Interviewer: The target is a DUF1832 domain-containing protein from Gammaproteobacteria: MFPTRIQLSKKTWDRLQFLQTKTRLTPNVLARTAIALALRDTRTATINDTRPEQVHVINRDVLFGDQEKVYEVLIQQFCSEQKVEADYQSIIRSLIDSGLHKMGHVKKLLDLKTFFMADTKG

The starting binder is a nanobody, numbered sequentially rather than by an antibody scheme: QLQLVESGGGLVQAGGSLRLSCTASGSVTIMGWFRQGPGKEREFVASIRVSTGITYYVDSVKGRFTISRDNAKNTLYLQMNSLKSEDTAVYYCAAFPIVNSINTVHWGKGTRVTVSS

Where does it sit?

Designer: On a mostly helical surface, including target Leu39, Arg40 and the stretch from Val70 to Glu81. All structures and outcomes here are computed, not measured. Each round is compared with the baseline, the best design so far.

Interviewer: The first round changes serine 47 to histidine, arginine 49 to tyrosine and threonine 55 to asparagine. The originals hydrogen-bond to target Gln77, Leu39 and Ser80, respectively. What is the outcome?

Designer: Predicted binding is greatly impaired. No reliable pose emerges, and the substitutions' effects cannot be separated.

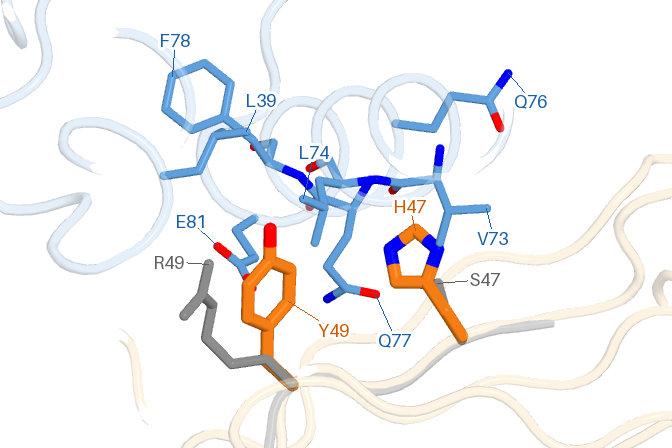
Arginine 49 to tyrosine and serine 47 to histidine on the earlier pose, with old side chains gray, new ones orange, and target residues including Gln77 and Glu81 blue. Each close-up shows one of several predicted models, with close polar atoms joined by dashes; the description keeps to bonds found in a majority of the models.

Interviewer: What about arginine 49 to glutamine, tyrosine 56 to arginine and asparagine 103 to glutamine? On the target, the first touches Leu39 and Glu81, the second Gln76 and Ser80, the third Gln67 and Tyr71.

Designer: They are expected to diminish binding sharply. The binder's placement becomes uncertain, perhaps because several attachment points change together.

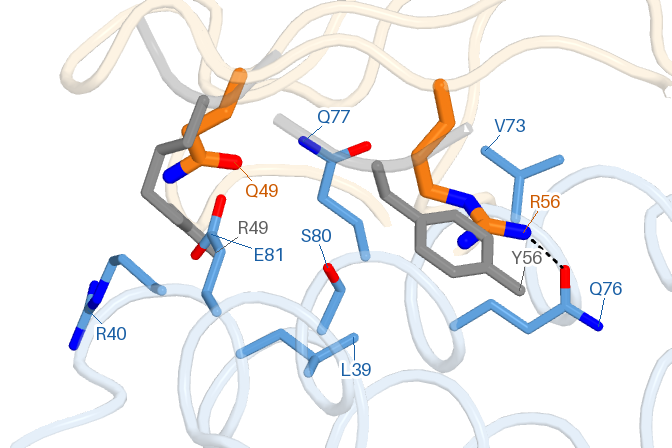
Arginine 49 to glutamine and tyrosine 56 to arginine, near target Gln76, Ser80 and Glu81.

Interviewer: Weaker or stronger with threonine 55 to asparagine, phenylalanine 96 to isoleucine and asparagine 103 to glutamine? Phe96 rests against target Val70, Val73 and Leu74; the others bond to target Ser80, Gln67 and Tyr71.

Designer: Much weaker, by prediction, with no dependable structure to show which substitution matters.

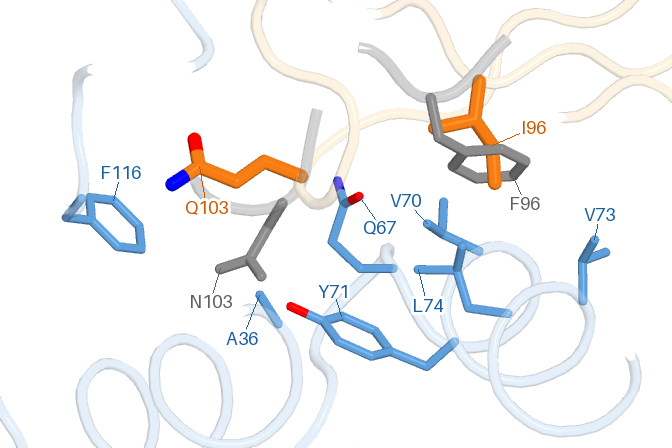
Asparagine 103 to glutamine and phenylalanine 96 to isoleucine, near target Val70, Tyr71 and Leu74.

Interviewer: Does phenylalanine 96 to asparagine alone, at those target valines and leucine, at least match the baseline?

Designer: No, it is predicted to fall far short. Its contacts are unresolved, but a small polar amide probably cannot cover that hydrophobic patch as a ring does.

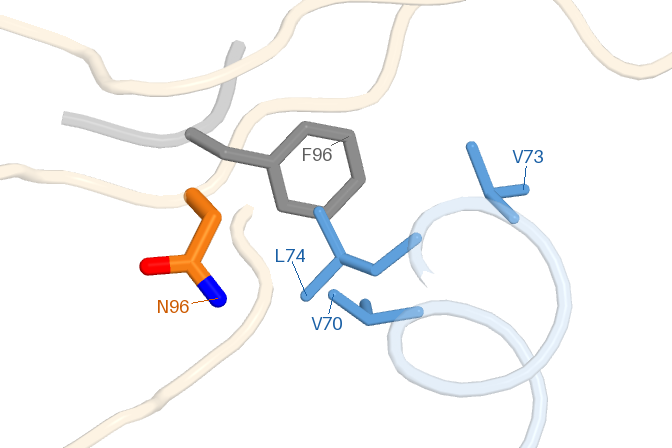
Phenylalanine 96 to asparagine, near target Val70, Val73 and Leu74.

Interviewer: Binder Tyr56 lies against target Gln76 and Ser80. Does tyrosine 56 to tryptophan tighten or loosen the complex?

Designer: It loosens the modelled complex and leaves the pose uncertain. The larger ring may fit poorly against the helix.

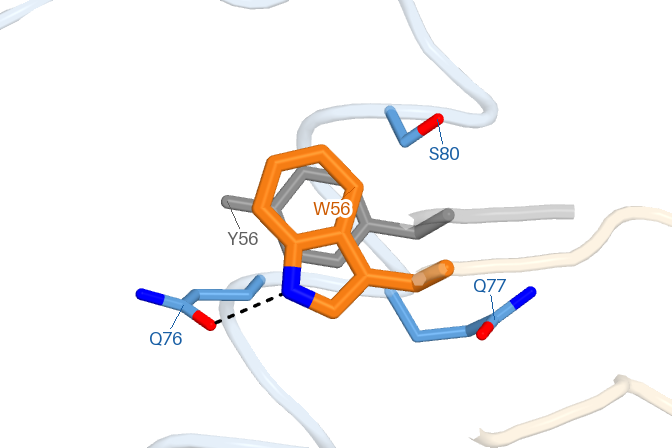
Tyrosine 56 to tryptophan, near target Gln76, Gln77 and Ser80.

Interviewer: Binder Arg49 hydrogen-bonds to the target's Leu39 backbone and forms a salt bridge with its Glu81. How does arginine 49 to lysine affect the bound state?

Designer: The computed bound state is strongly destabilised, with no settled pose. Lysine keeps the charge, so arginine's flat guanidinium group, which donates hydrogen bonds in several directions, probably matters.

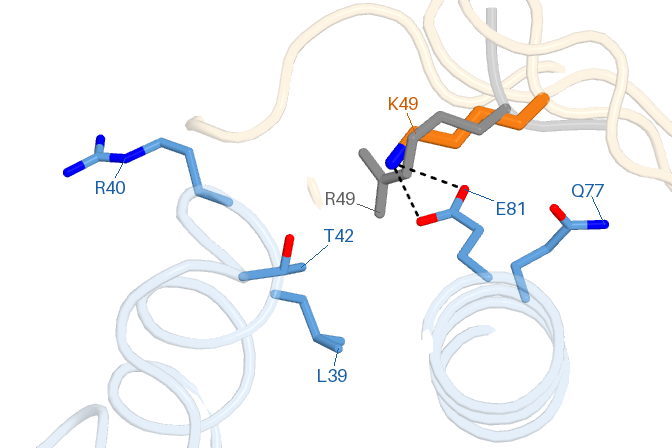
Arginine 49 to lysine, near target Leu39, Arg40 and Glu81.

Interviewer: Characterise arginine 49 to tyrosine alone, at that same link between target Leu39 and Glu81.

Designer: Severely impaired binding is predicted. The geometry is unclear, but neutral tyrosine cannot supply the salt bridge.

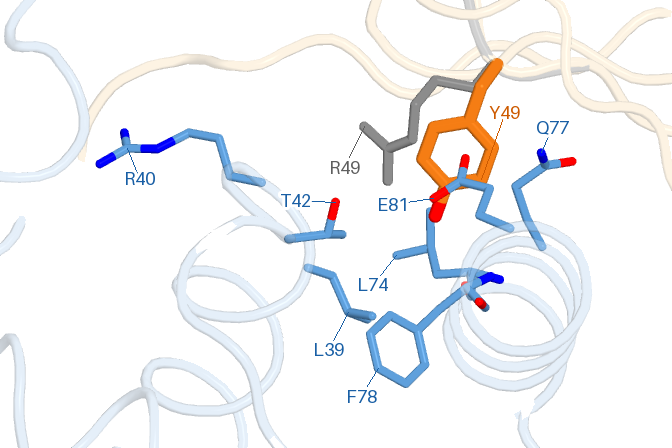
Arginine 49 to tyrosine on the earlier pose, near target Leu39 and Glu81.

Interviewer: And the expected effect of arginine 49 to histidine, between those same partners?

Designer: It is expected to diminish binding greatly, again without a trustworthy pose. Short and mostly uncharged, histidine seems unable to bridge them.

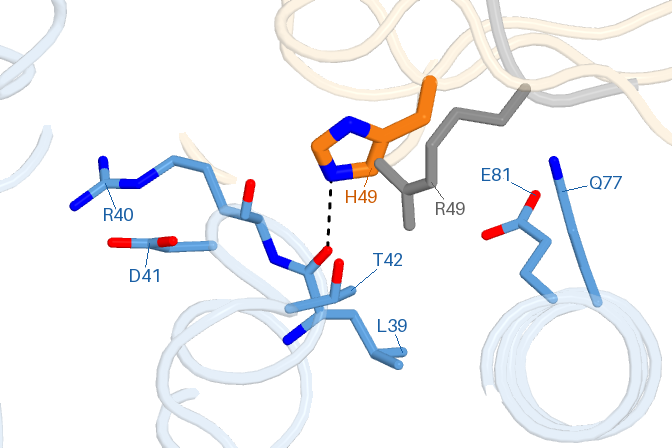
Arginine 49 to histidine, near target Leu39, Thr42 and Glu81.

Interviewer: Binder Thr55 bonds through its backbone to target Ser80. Weaker or stronger with threonine 55 to leucine?

Designer: Weaker in the prediction, and uncertainly placed. Leucine has the same backbone, so the contacts do not explain this.

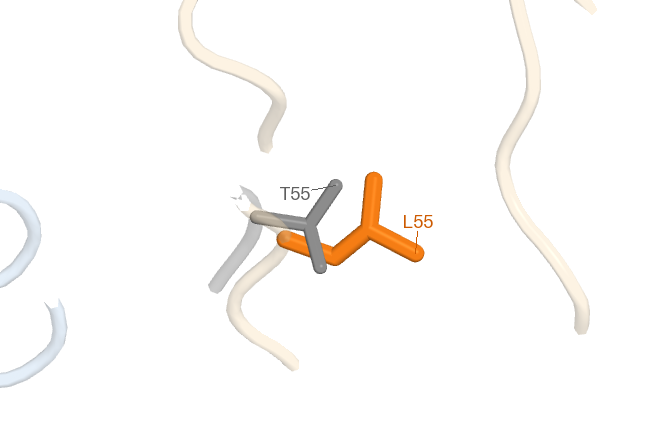
Threonine 55 to leucine, with no target residue close enough to draw.

Interviewer: Binder Ile54 leans on target Glu81, and its backbone bonds to target Gln77. Is isoleucine 54 to arginine at least as good as the baseline?

Designer: No, it is predicted to fall short. No contacts can be assigned, but a positive charge near a glutamate apparently guarantees no gain.

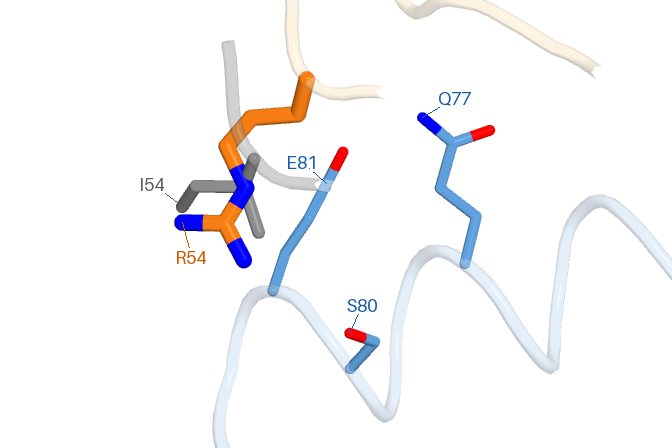
Isoleucine 54 to arginine, near target Gln77, Ser80 and Glu81.

Interviewer: Take serine 47 to arginine, threonine 52 to isoleucine and tyrosine 56 to lysine. On the target, the serine bonds to Gln77, the threonine grazes Glu81, and the tyrosine covers Gln76 and Ser80. Tighter or looser?

Designer: The modelled complex is much looser, with no clear arrangement. Crowding at position 47 or losing the ring could contribute.

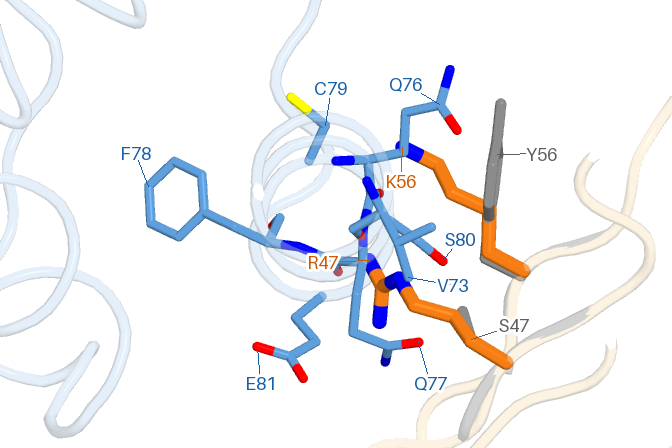
Tyrosine 56 to lysine and serine 47 to arginine on the earlier pose, near target Gln76, Gln77 and Ser80.

Interviewer: Binder Ser101 has no consistent target contact. What does serine 101 to glycine do to the bound state?

Designer: The predicted bound state is stabilised, and this becomes the baseline. Gly101 brushes target Thr33, Ala36, Leu37, Arg40 and Asp119, while binder Glu41 gains a salt bridge with target Lys69. Removing the side chain may let the loop settle closer.

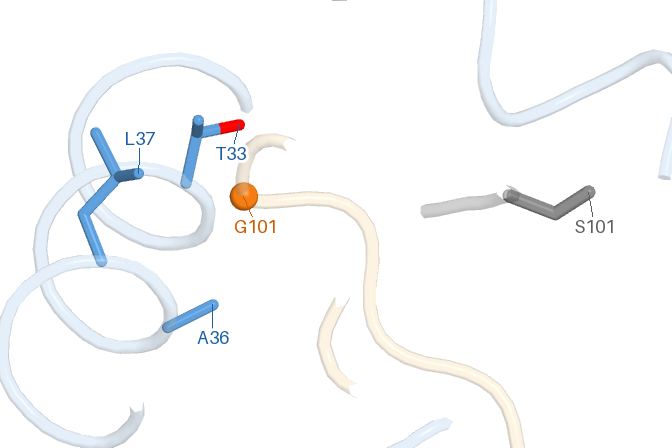
Serine 101 to glycine, with the old binder laid onto the new pose, near target Thr33, Ala36 and Leu37.

Interviewer: Binder Asn103 now bonds through its backbone to target Gln67. What follows from asparagine 103 to valine?

Designer: Greatly improved predicted binding, so Val103 joins Gly101 in the baseline. It keeps the backbone bond and nestles against target Ala36, Tyr71 and Leu74, a largely nonpolar patch that probably prefers valine to an amide. Binder Ile98 also shifts from target Leu74 to Leu39.

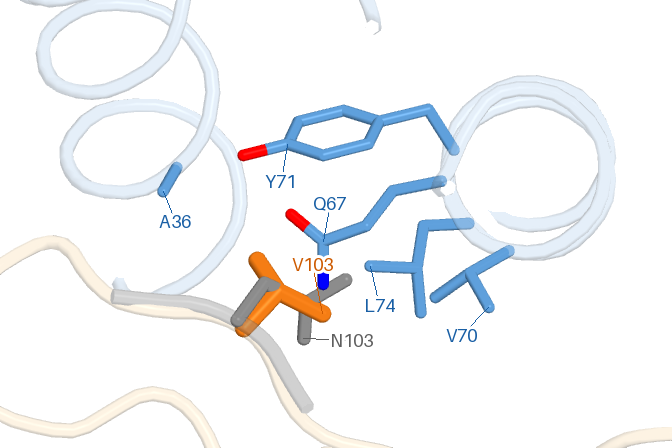
Asparagine 103 to valine, near target Ala36, Gln67, Tyr71 and Leu74.

Interviewer: What should tyrosine 56 to glycine do, where the ring meets target Gln76 and Ser80?

Designer: It is expected to diminish binding. Glycine only skims target Gln77 and Ser80. Binder Phe44 loses its contact with target Val73, and binder Thr55 its bond to target Ser80. Given the tryptophan result, tyrosine's size seems well matched here.

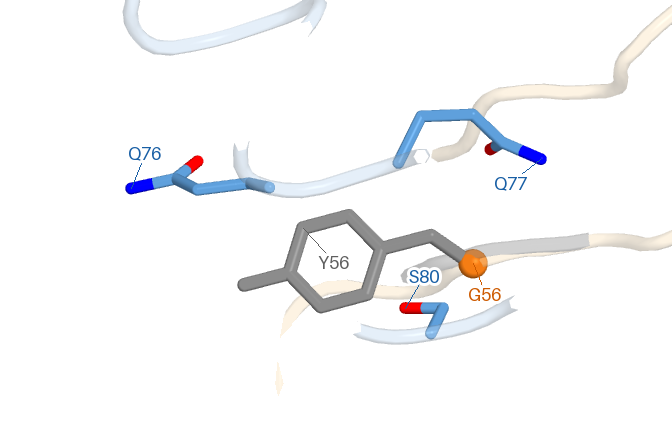
Tyrosine 56 to glycine, near target Gln76, Gln77 and Ser80.

Interviewer: Next come isoleucine 48 to asparagine, arginine 49 to threonine and isoleucine 54 to asparagine. Ile48 grazes target Gln77, Arg49 now holds target Leu39, Arg40 and Glu81, and Ile54 meets target Gln77 and Glu81. Weaker or stronger?

Designer: Far weaker, as computed, with no reliable placement. That fits the earlier arginine replacements, although nothing is isolated here.

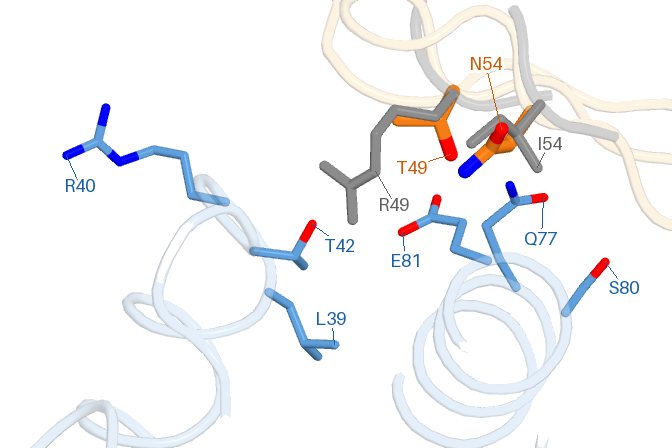
Arginine 49 to threonine and isoleucine 54 to asparagine on the earlier pose, near target Leu39, Gln77 and Glu81.

Interviewer: Consider isoleucine 48 to tyrosine, phenylalanine 96 to leucine and threonine 104 to histidine. The first brushes target Gln77, the second covers target Val70, Val73 and Leu74, and the third has no regular partner. Does this reach the baseline?

Designer: No, the prediction falls far short. Tyr48 and His104 add no contacts, Leu96 keeps only target Leu74, and binder Val103 loses target Ala36. Reduced hydrophobic coverage is a plausible cause, though the substitutions come together.

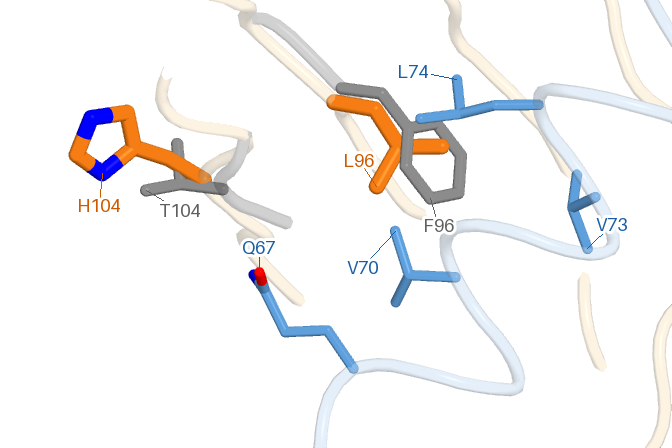
Phenylalanine 96 to leucine and threonine 104 to histidine, near target Gln67, Val70, Val73 and Leu74.

Interviewer: Binder Gly101 lightly touches target Thr33, Ala36 and Leu37. Does glycine 101 to leucine tighten or loosen the complex?

Designer: It greatly loosens the modelled complex. Leucine packs against those residues and target Phe115, and binder Val103 gains target Val70, but binder Arg49 loses its bond to the target's Arg40 backbone. Despite the added contacts, bulk here may wedge the binder out of position.

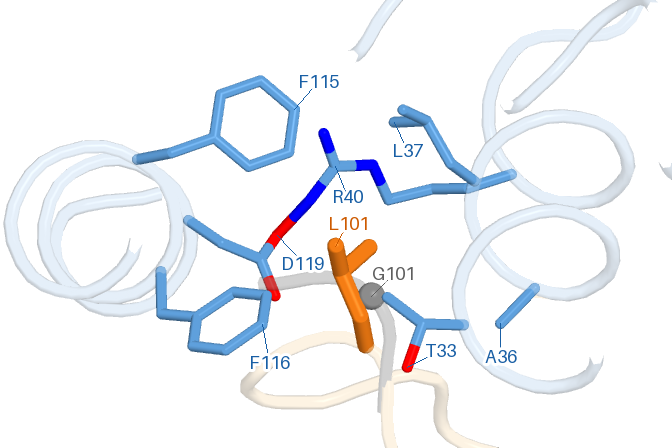
Glycine 101 to leucine, near target Thr33, Ala36, Leu37 and Phe115.

Interviewer: How do arginine 49 to tyrosine, isoleucine 54 to serine and threonine 104 to asparagine affect the bound state? The arginine links target Leu39, Arg40 and Glu81, the isoleucine meets target Gln77 and Glu81, and the threonine touches nothing steadily.

Designer: It is predicted to be strongly destabilised. Tyr49 bonds to target Leu39 and lies against target Thr42, Gln77 and Glu81, but the salt bridge and Arg40 bond disappear. Contacts at positions 54 and 104 are unchanged, and binder Ile98 leaves target Leu39. A new hydrogen bond from binder Thr52 to target Glu81 apparently cannot compensate.

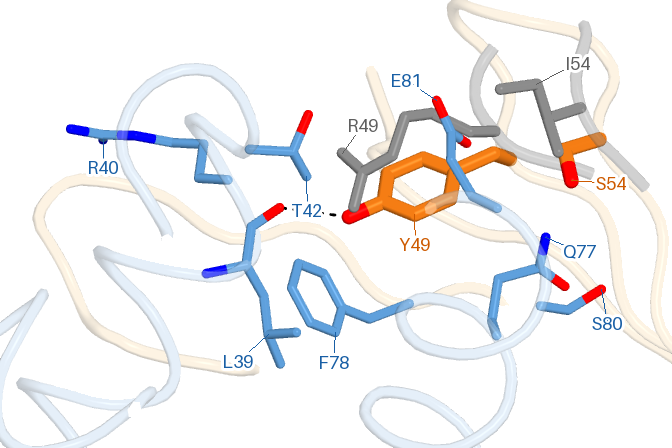
Arginine 49 to tyrosine and isoleucine 54 to serine, near target Leu39, Gln77 and Glu81.

Interviewer: Characterise isoleucine 30 to valine, isoleucine 98 to leucine and isoleucine 102 to serine. On the target, the first contacts Leu74 and Gln77, the second Ala36, Leu39 and Arg40, and the third just reaches Ala36.

Designer: Predicted binding improves, and all three are kept. Val30 and Ser102 retain the old contacts, while Leu98 trades target Ala36 for Leu74. Binder Tyr56 gains a hydrogen bond to target Gln76. Binder Val103 gains target Val70 but loses Ala36 and the Gln67 bond, and binder Phe96 loses target Val73. The interface may fit better overall, but no single substitution earns the credit.

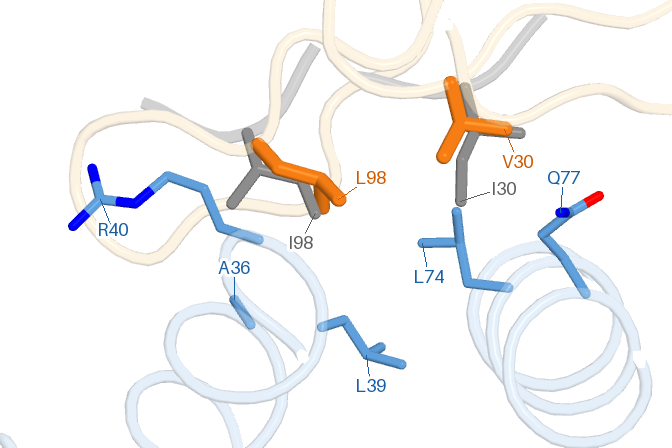
Isoleucine 98 to leucine and isoleucine 30 to valine, near target Leu39, Arg40, Leu74 and Gln77.

Interviewer: Which design ranks highest overall?

Designer: The one carrying Val30, Leu98, Gly101, Ser102 and Val103. Its interface is confidently modelled, and its predicted binding is far better than the start's: QLQLVESGGGLVQAGGSLRLSCTASGSVTVMGWFRQGPGKEREFVASIRVSTGITYYVDSVKGRFTISRDNAKNTLYLQMNSLKSEDTAVYYCAAFPLVNGSVTVHWGKGTRVTVSS

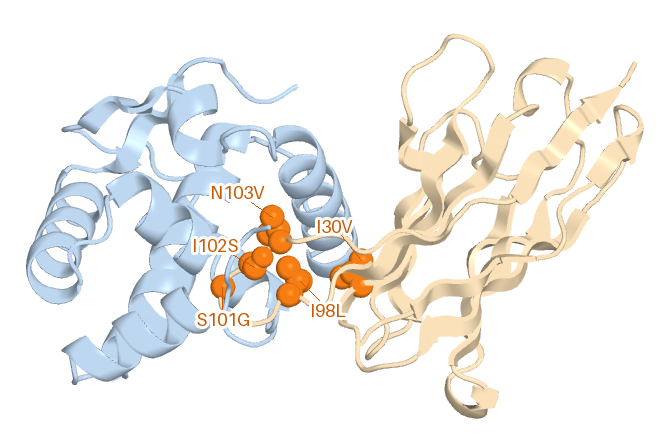
The whole final complex, target pale blue and binder pale orange, with side chains that differ from the start as orange spheres.

Interviewer: What does this target want from a binder?

Designer: The predictions favor arginine at binder position 49, linking target Glu81 to the backbone of target Leu39 and Arg40. They favor phenylalanine at 96 and nonpolar valine at 103 over the patch around target Val70 and Leu74, with aliphatic residues at 30 and 98 alongside. Tyrosine suits position 56, against target Gln76 and Ser80, and glycine suits 101, where room seems limited. They argue against replacing Arg49, even with lysine, removing the ring at 96, resizing Tyr56, adding bulk at 101, or putting arginine at 54 or leucine at 55.